Mutating a minibinder against a bacterial thioredoxin-dependent peroxiredoxin

Target sequence: MTGKPDSTRARPKPGDDAPSFDAATTTGERVALAGFRGRKLVLYFYPRDDTPGCTAQACSLRDHNADIAARGAAILGVSAQDAASHRRFTRKHALNFPLIADTDRSVGRAYGVLGSGLFGVARSLLGAYERVTFVIDEHGKIAHVIDHPDTRRHGDEVLRCL

Starting binder sequence: EEEEEEEEEELEEDEEEFDDIDDAMFLLEEFMKEGKRLAKKGFSPRKKRIYKLVLKQFYKFFEKHGMSPDEFYEILKKILKKLQ

The site includes a largely hydrophobic helical stretch of the target, Leu118 to Leu126, and loops carrying Pro47, Arg48, Thr51, Arg131 and His148. The binder meets it with an N-terminal loop and two helices. All structures and binding effects here are computed, not measured. Each variant is made from, and compared with, the best design so far, called the incumbent.

1. In the binder, loop residue Glu17 grazes target Arg123, while Phe31 in helix 1 rests on target Ala122 and Leu125. What does E17I/F31N do? Computed binding goes down sharply, and the variant cannot be placed reliably on the target. Putting a small polar amide against a hydrophobic patch is a plausible cause, though Ile17 may share the blame.

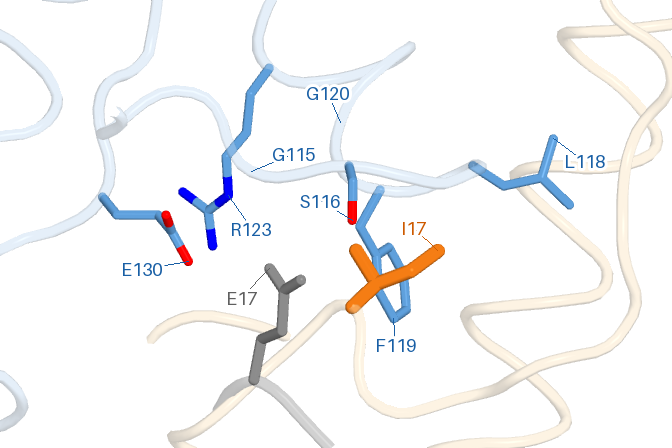
E17I, laid onto the incumbent's pose near target Phe119, Arg123 and Glu130, with the old side chain gray, the new one orange and target residues blue. Dashes in these pictures mark polar contacts in a single prediction; some don't hold up in repeat predictions, and the text doesn't count them.

2. Binder Asp14 touches target Phe119 and hydrogen-bonds to the backbone there and at Leu118. Val54, in binder helix 2, contacts target Leu118 and Val121. How does D14Q/V54W fare? It brings a large predicted loss, with no dependable binding geometry. Glutamine may be too long for those hydrogen bonds, or tryptophan too bulky for valine's space.

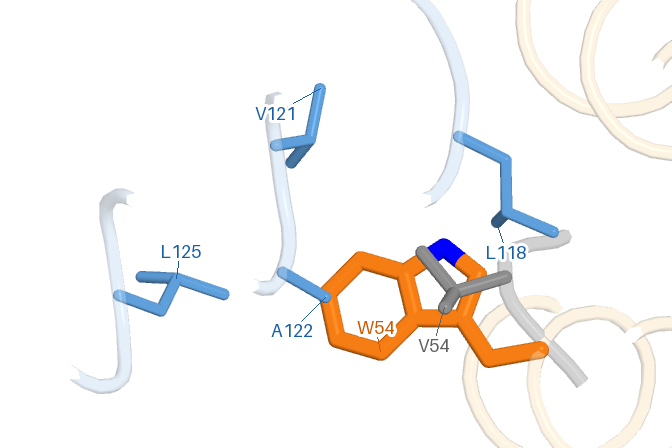
V54W beside target Leu118, Val121, Ala122 and Leu125.

3. Binder Glu30 lies against target Leu126, and binder Leu53 against target Leu118. What follows from E30P/L53I? The pair is expected to hurt badly, and again the placement is uncertain. Proline lacks the backbone NH that a helix needs and may distort helix 1, but the isoleucine's effect cannot be separated out.

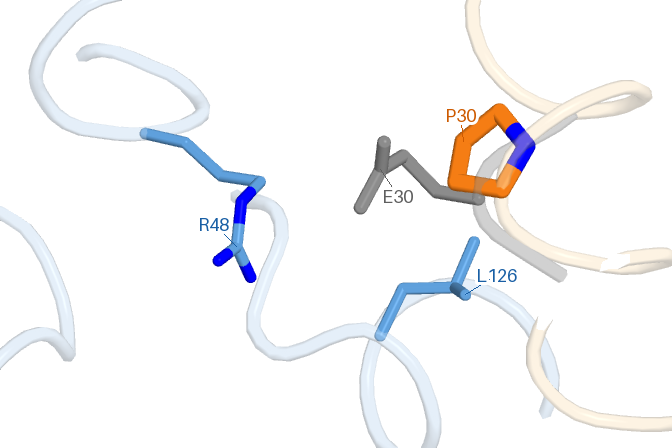
E30P with target Arg48 and Leu126.

4. In helix 1, binder Phe26 touches target Thr51, and Glu30 touches target Leu126. Does F26M/E30D change the picture? Computed binding holds about level, so the incumbent stays. Met26 contacts target Pro47, Arg48 and Thr51, while Asp30 keeps Leu126 and forms a salt bridge with target Arg48. Preserving a hydrophobic side chain at 26 and an acid at 30 probably explains the tolerance.

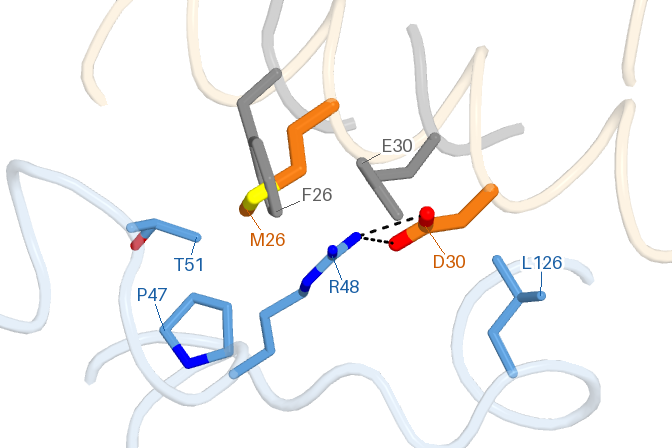
F26M/E30D with target Pro47, Arg48, Thr51 and Leu126.

5. In the binder's loop, Leu11 leans on target Leu118, and Glu16 has no lasting target contact. What comes of L11Y/E16D? Computed binding goes up, and this variant becomes the incumbent. Tyr11 spans target Gly117 and Leu118, Asp16 brushes target His148, and binder Glu17 now meets target Phe119. The broader aromatic side chain may cover the surface better, although either mutation could be responsible.

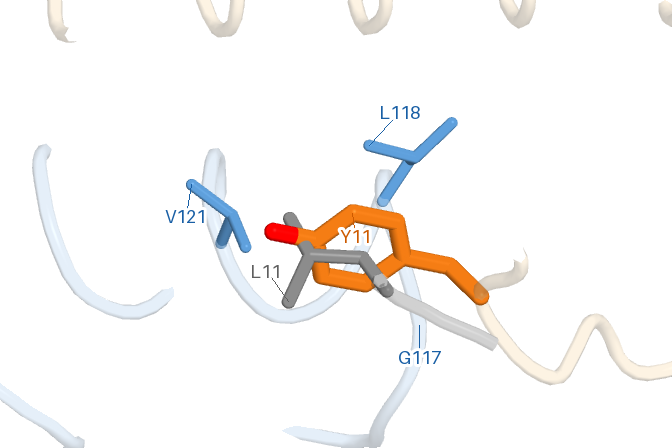
L11Y near target Gly117, Leu118 and Val121.

6. Binder Asp19 contacts target His148 and hydrogen-bonds to it. What happens when D19N removes its charge? The mutation is predicted to boost binding and is carried forward. Asn19 lies against target Arg131 and His148 and hydrogen-bonds to the backbone of Pro149. Unlike a carboxylate, its amide can donate a hydrogen bond to a backbone carbonyl, a likely reason for the gain. Elsewhere, binder Phe26 picks up target Pro47, and Tyr11 lets go of target Gly117.

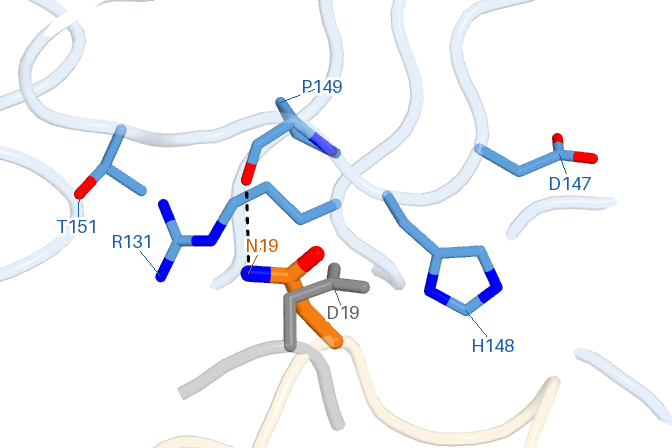
D19N among target Arg131, Asp147, His148, Pro149 and Thr151.

7. Asp22, in binder helix 1, makes no steady contact with the target. Does lengthening it with D22E matter? Predicted binding is essentially unchanged, and the mutation is not kept. Binder Tyr11 adds a contact with target Val121, but Glu22 still has no regular partner, which probably makes the two acids interchangeable.

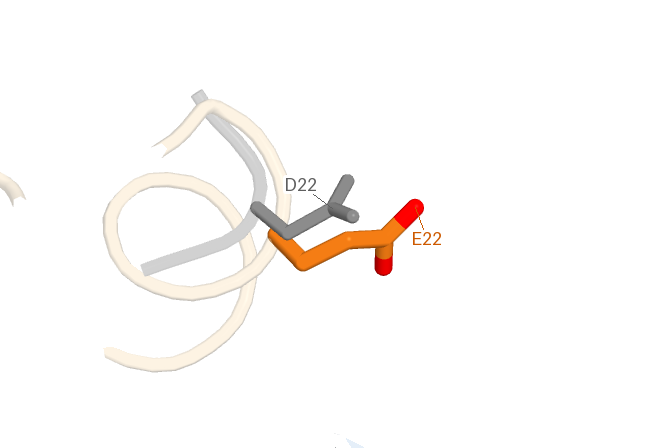
D22E, with no target residue close enough to be drawn.

8. Binder Phe26 now covers target Pro47, Arg48 and Thr51, while Asp22 remains unengaged. What is the effect of D22E/F26D? It is predicted to diminish binding. Glu22 forms a salt bridge with target Arg152 and Asp26 hydrogen-bonds to the backbone of target Gly53, but the ring's contacts vanish. Binder Phe18 also loses target Arg123, and Asn19 loses target Arg131. Since D22E alone is neutral, F26D is the likelier cause.

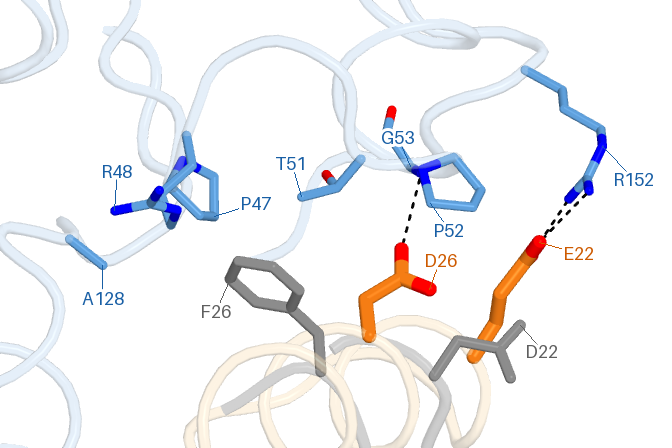
D22E/F26D with target Pro47, Arg48, Thr51, Gly53 and Arg152.

9. Binder Asp23 forms a salt bridge with target Arg131, and Leu27 sits against target Arg123 and Leu126. How does enlarging both, in D23E/L27W, turn out? The result is a large predicted loss. Glu23 keeps the bridge and Trp27 reaches target Pro47, Arg48, Thr51, Leu126 and Ala128, but the binder shifts. Its Phe18 leaves target Arg123, and its Asn19 leaves target Arg131 and His148. The added bulk may push the loop out of place.

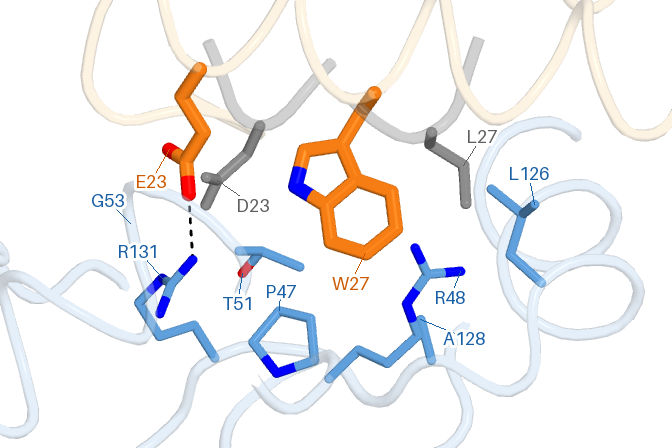
D23E/L27W with target Pro47, Arg48, Thr51, Leu126, Ala128 and Arg131.

10. What does F26D do alone, replacing the binder ring that covers target Pro47, Arg48 and Thr51? Computed binding goes down. Asp26 touches target Thr51 and Pro52 but gives up Pro47 and Arg48, and binder Asn19 again loses target Arg131. With the mutation isolated, the inference is firmer: a short, charged side chain is a poor substitute for hydrophobic cover here.

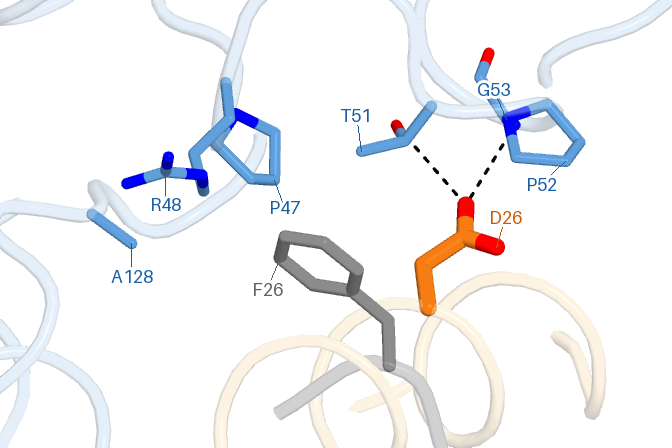
F26D near target Pro47, Arg48, Thr51 and Pro52.

11. Binder Asp16 only skims target Glu130 and His148, and Phe61 in helix 2 contacts target Phe119. Where does D16K/F61Y lead? It yields a predicted gain and becomes the incumbent. Lys16 hydrogen-bonds to the backbone of target Asp147, while Tyr61 keeps the Phe119 contact. A positive charge plausibly suits the neighborhood of target Glu130 and Asp147 better than an acid, though the tyrosine may also contribute.

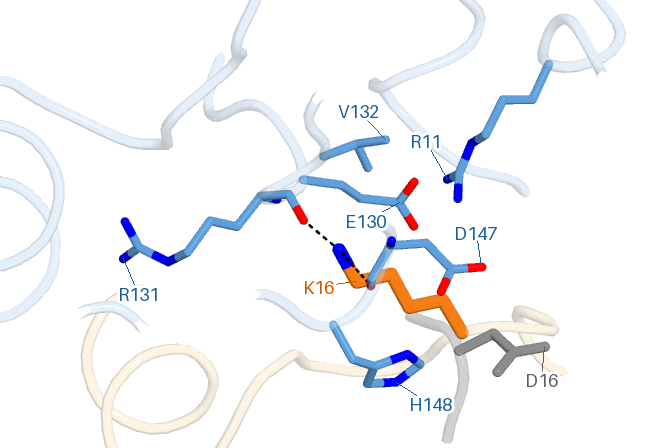
D16K with target Arg11, Glu130, Asp147 and His148.

12. Binder Leu27 contacts target Arg123 and Leu126, and binder Leu53 contacts target Leu118. What about L27M/L53V? These mutations are expected to hurt. Both new residues keep the same partners, yet binder Lys16 loses its hydrogen bond and Phe26 loses target Pro47. Binder Glu17 gains a salt bridge with target Arg123 but sits near the like charge of Glu130. The contacts do not reveal which mutation is at fault.

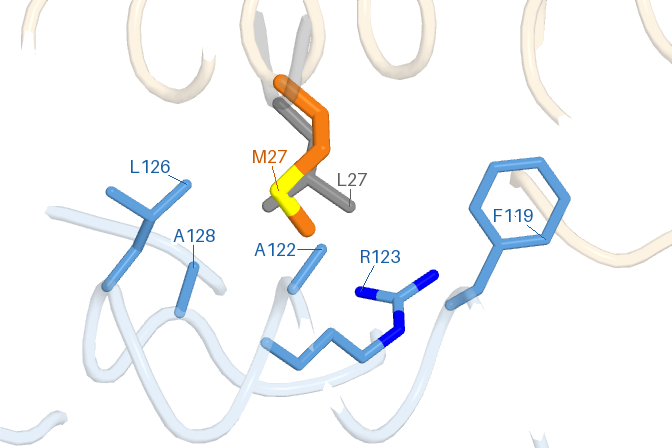
L27M with target Ala122, Arg123 and Leu126.

13. Binder Phe26 lies on target Pro47, Arg48 and Thr51, and its neighbor Leu27 on target Arg123 and Leu126. How does F26D/L27M compare? Computed binding goes down. Met27 adds target Ala122, while Asp26 moves to target Pro52 and the Gly53 backbone. The binder's loop loses contacts at Lys16, Phe18 and Asn19. F26D alone gave a predicted loss earlier, so it may suffice to explain this one.

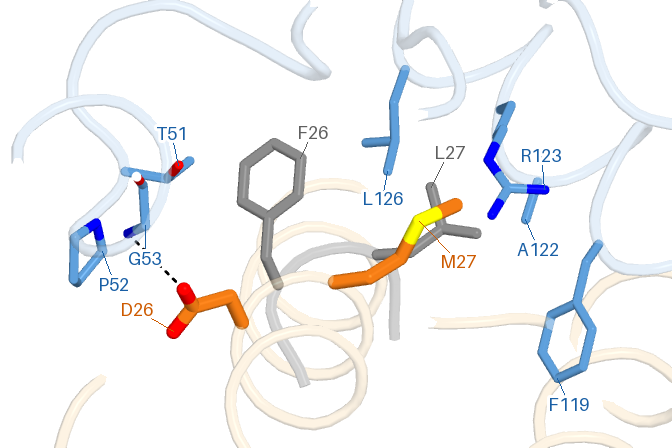
F26D/L27M with target Thr51, Pro52, Gly53, Ala122, Arg123 and Leu126.

14. Binder Leu27 and Glu30 both touch target Leu126; Leu27 also meets target Arg123, and Glu30 now forms a salt bridge with target Arg48. What does L27F/E30L bring? It is predicted to diminish binding. Phe27 adds target Ala122 and Ala128, and Leu30 still touches Arg48 and Leu126, but the salt bridge is gone. Binder Lys16 loses its hydrogen bond, and Phe26 loses target Pro47. The missing charge pair, the larger ring, or both may be responsible.

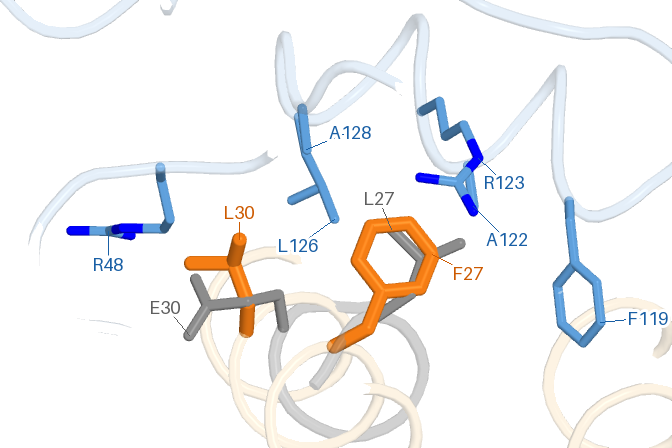
L27F/E30L with target Arg48, Ala122, Arg123, Leu126 and Ala128.

15. Binder Lys16 hydrogen-bonds to the backbone of target Asp147. Does K16R make a difference? Computed binding stays about the same, and lysine is retained. Arg16 trades that bond for one to the backbone of target Gly112 and a salt bridge with target Glu130, but it also presses against the positively charged target Arg11. Binder Glu17 loses its backbone hydrogen bond to target Arg123. These gains and costs seem to cancel.

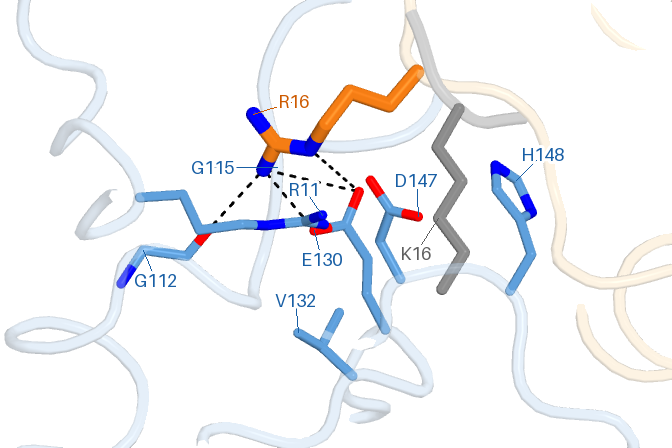
K16R among target Arg11, Gly112, Glu130 and Asp147.

16. Binder Leu27 rests on target Arg123 and Leu126, and Phe58 in helix 2 on target Phe119. What is the outcome of L27M/F58Y? Computed binding goes down steeply. Tyr58 still meets Phe119, but Met27 touches only target Ala128. Binder Lys16 exchanges target Asp147 for His148, Phe18 loses target Arg123, and Asn19 no longer lies against His148. Earlier L27M variants lose less, which suggests the added hydroxyl fits poorly, though F58Y is not tested alone.

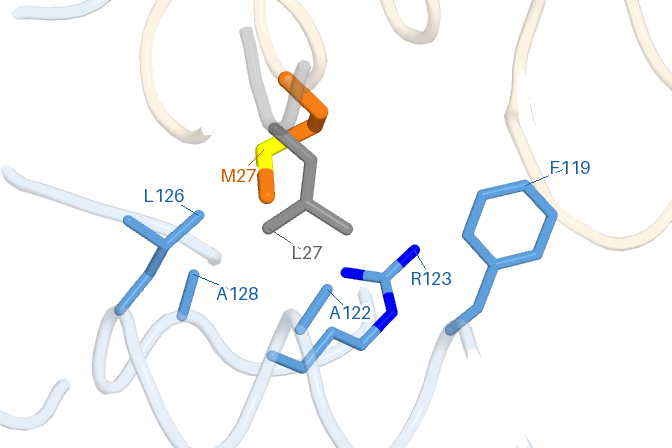
L27M near target Phe119, Arg123, Leu126 and Ala128.

17. Binder Glu17 makes a backbone hydrogen bond to target Arg123, while Tyr73 in helix 3 has no persistent target contact. How does E17S/Y73D perform? Predicted binding is effectively level, so the incumbent stands. Ser17 keeps the hydrogen bond and touches target Phe119, and Asp73 stays unengaged. A bond made through the backbone probably survives because it does not require the glutamate side chain.

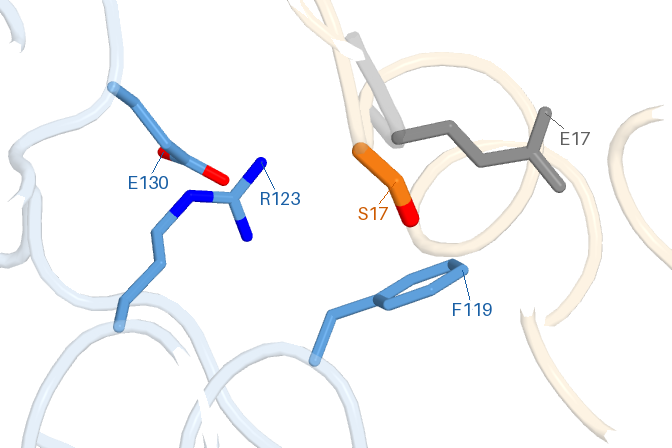
E17S with target Phe119, Arg123 and Glu130.

The best design overall is variant 11, which carries L11Y, E16K, D19N and F61Y relative to the start. Its computed binding is far better than the starting design's, and its interface is predicted with confidence.

Final binder sequence: EEEEEEEEEEYEEDEKEFNDIDDAMFLLEEFMKEGKRLAKKGFSPRKKRIYKLVLKQFYKYFEKHGMSPDEFYEILKKILKKLQ

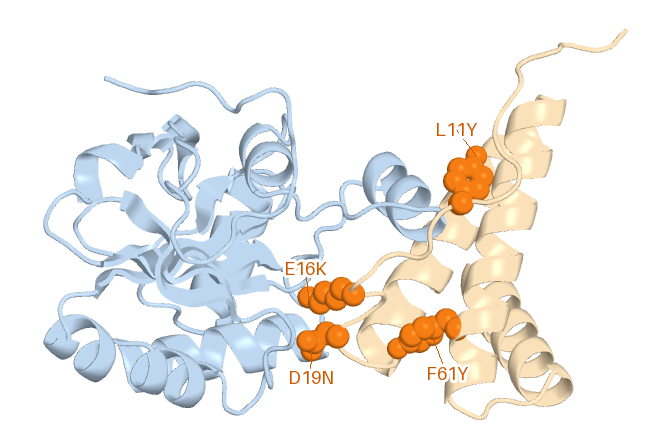
The whole final complex, with the target pale blue, the binder pale orange and the side chains that differ from the start as orange spheres.

The predictions favor a binder that encloses the target's hydrophobic helix. Binder Tyr11, Leu53, Val54 and Gln57 surround target Leu118, the rings of Phe18, Phe58 and Tyr61 meet target Phe119, and Leu27 and Phe31 cover the stretch from target Ala122 to Leu126. Binder position 26 needs a hydrophobic side chain, phenylalanine or apparently methionine, over target Pro47, Arg48 and Thr51.

Around this core, the favored design has acids at 14, 23 and 30, paired with target Arg123, Arg131 and Arg48 respectively. Asparagine at 19, bonded to the backbone of target Pro149, is the one gain traced to a single mutation. Lysine and arginine serve about equally at 16, and positions 22 and 73 appear forgiving.

The clearest thing to avoid is aspartate at 26. On the weaker evidence of paired mutations, the predictions also disfavor replacing Leu27, Leu53 or Asp14, or placing proline or leucine at 30, asparagine at 31, tryptophan at 54 or tyrosine at 58. New helix contacts do not bring a predicted gain in the variants where the binder's loop loses its hold.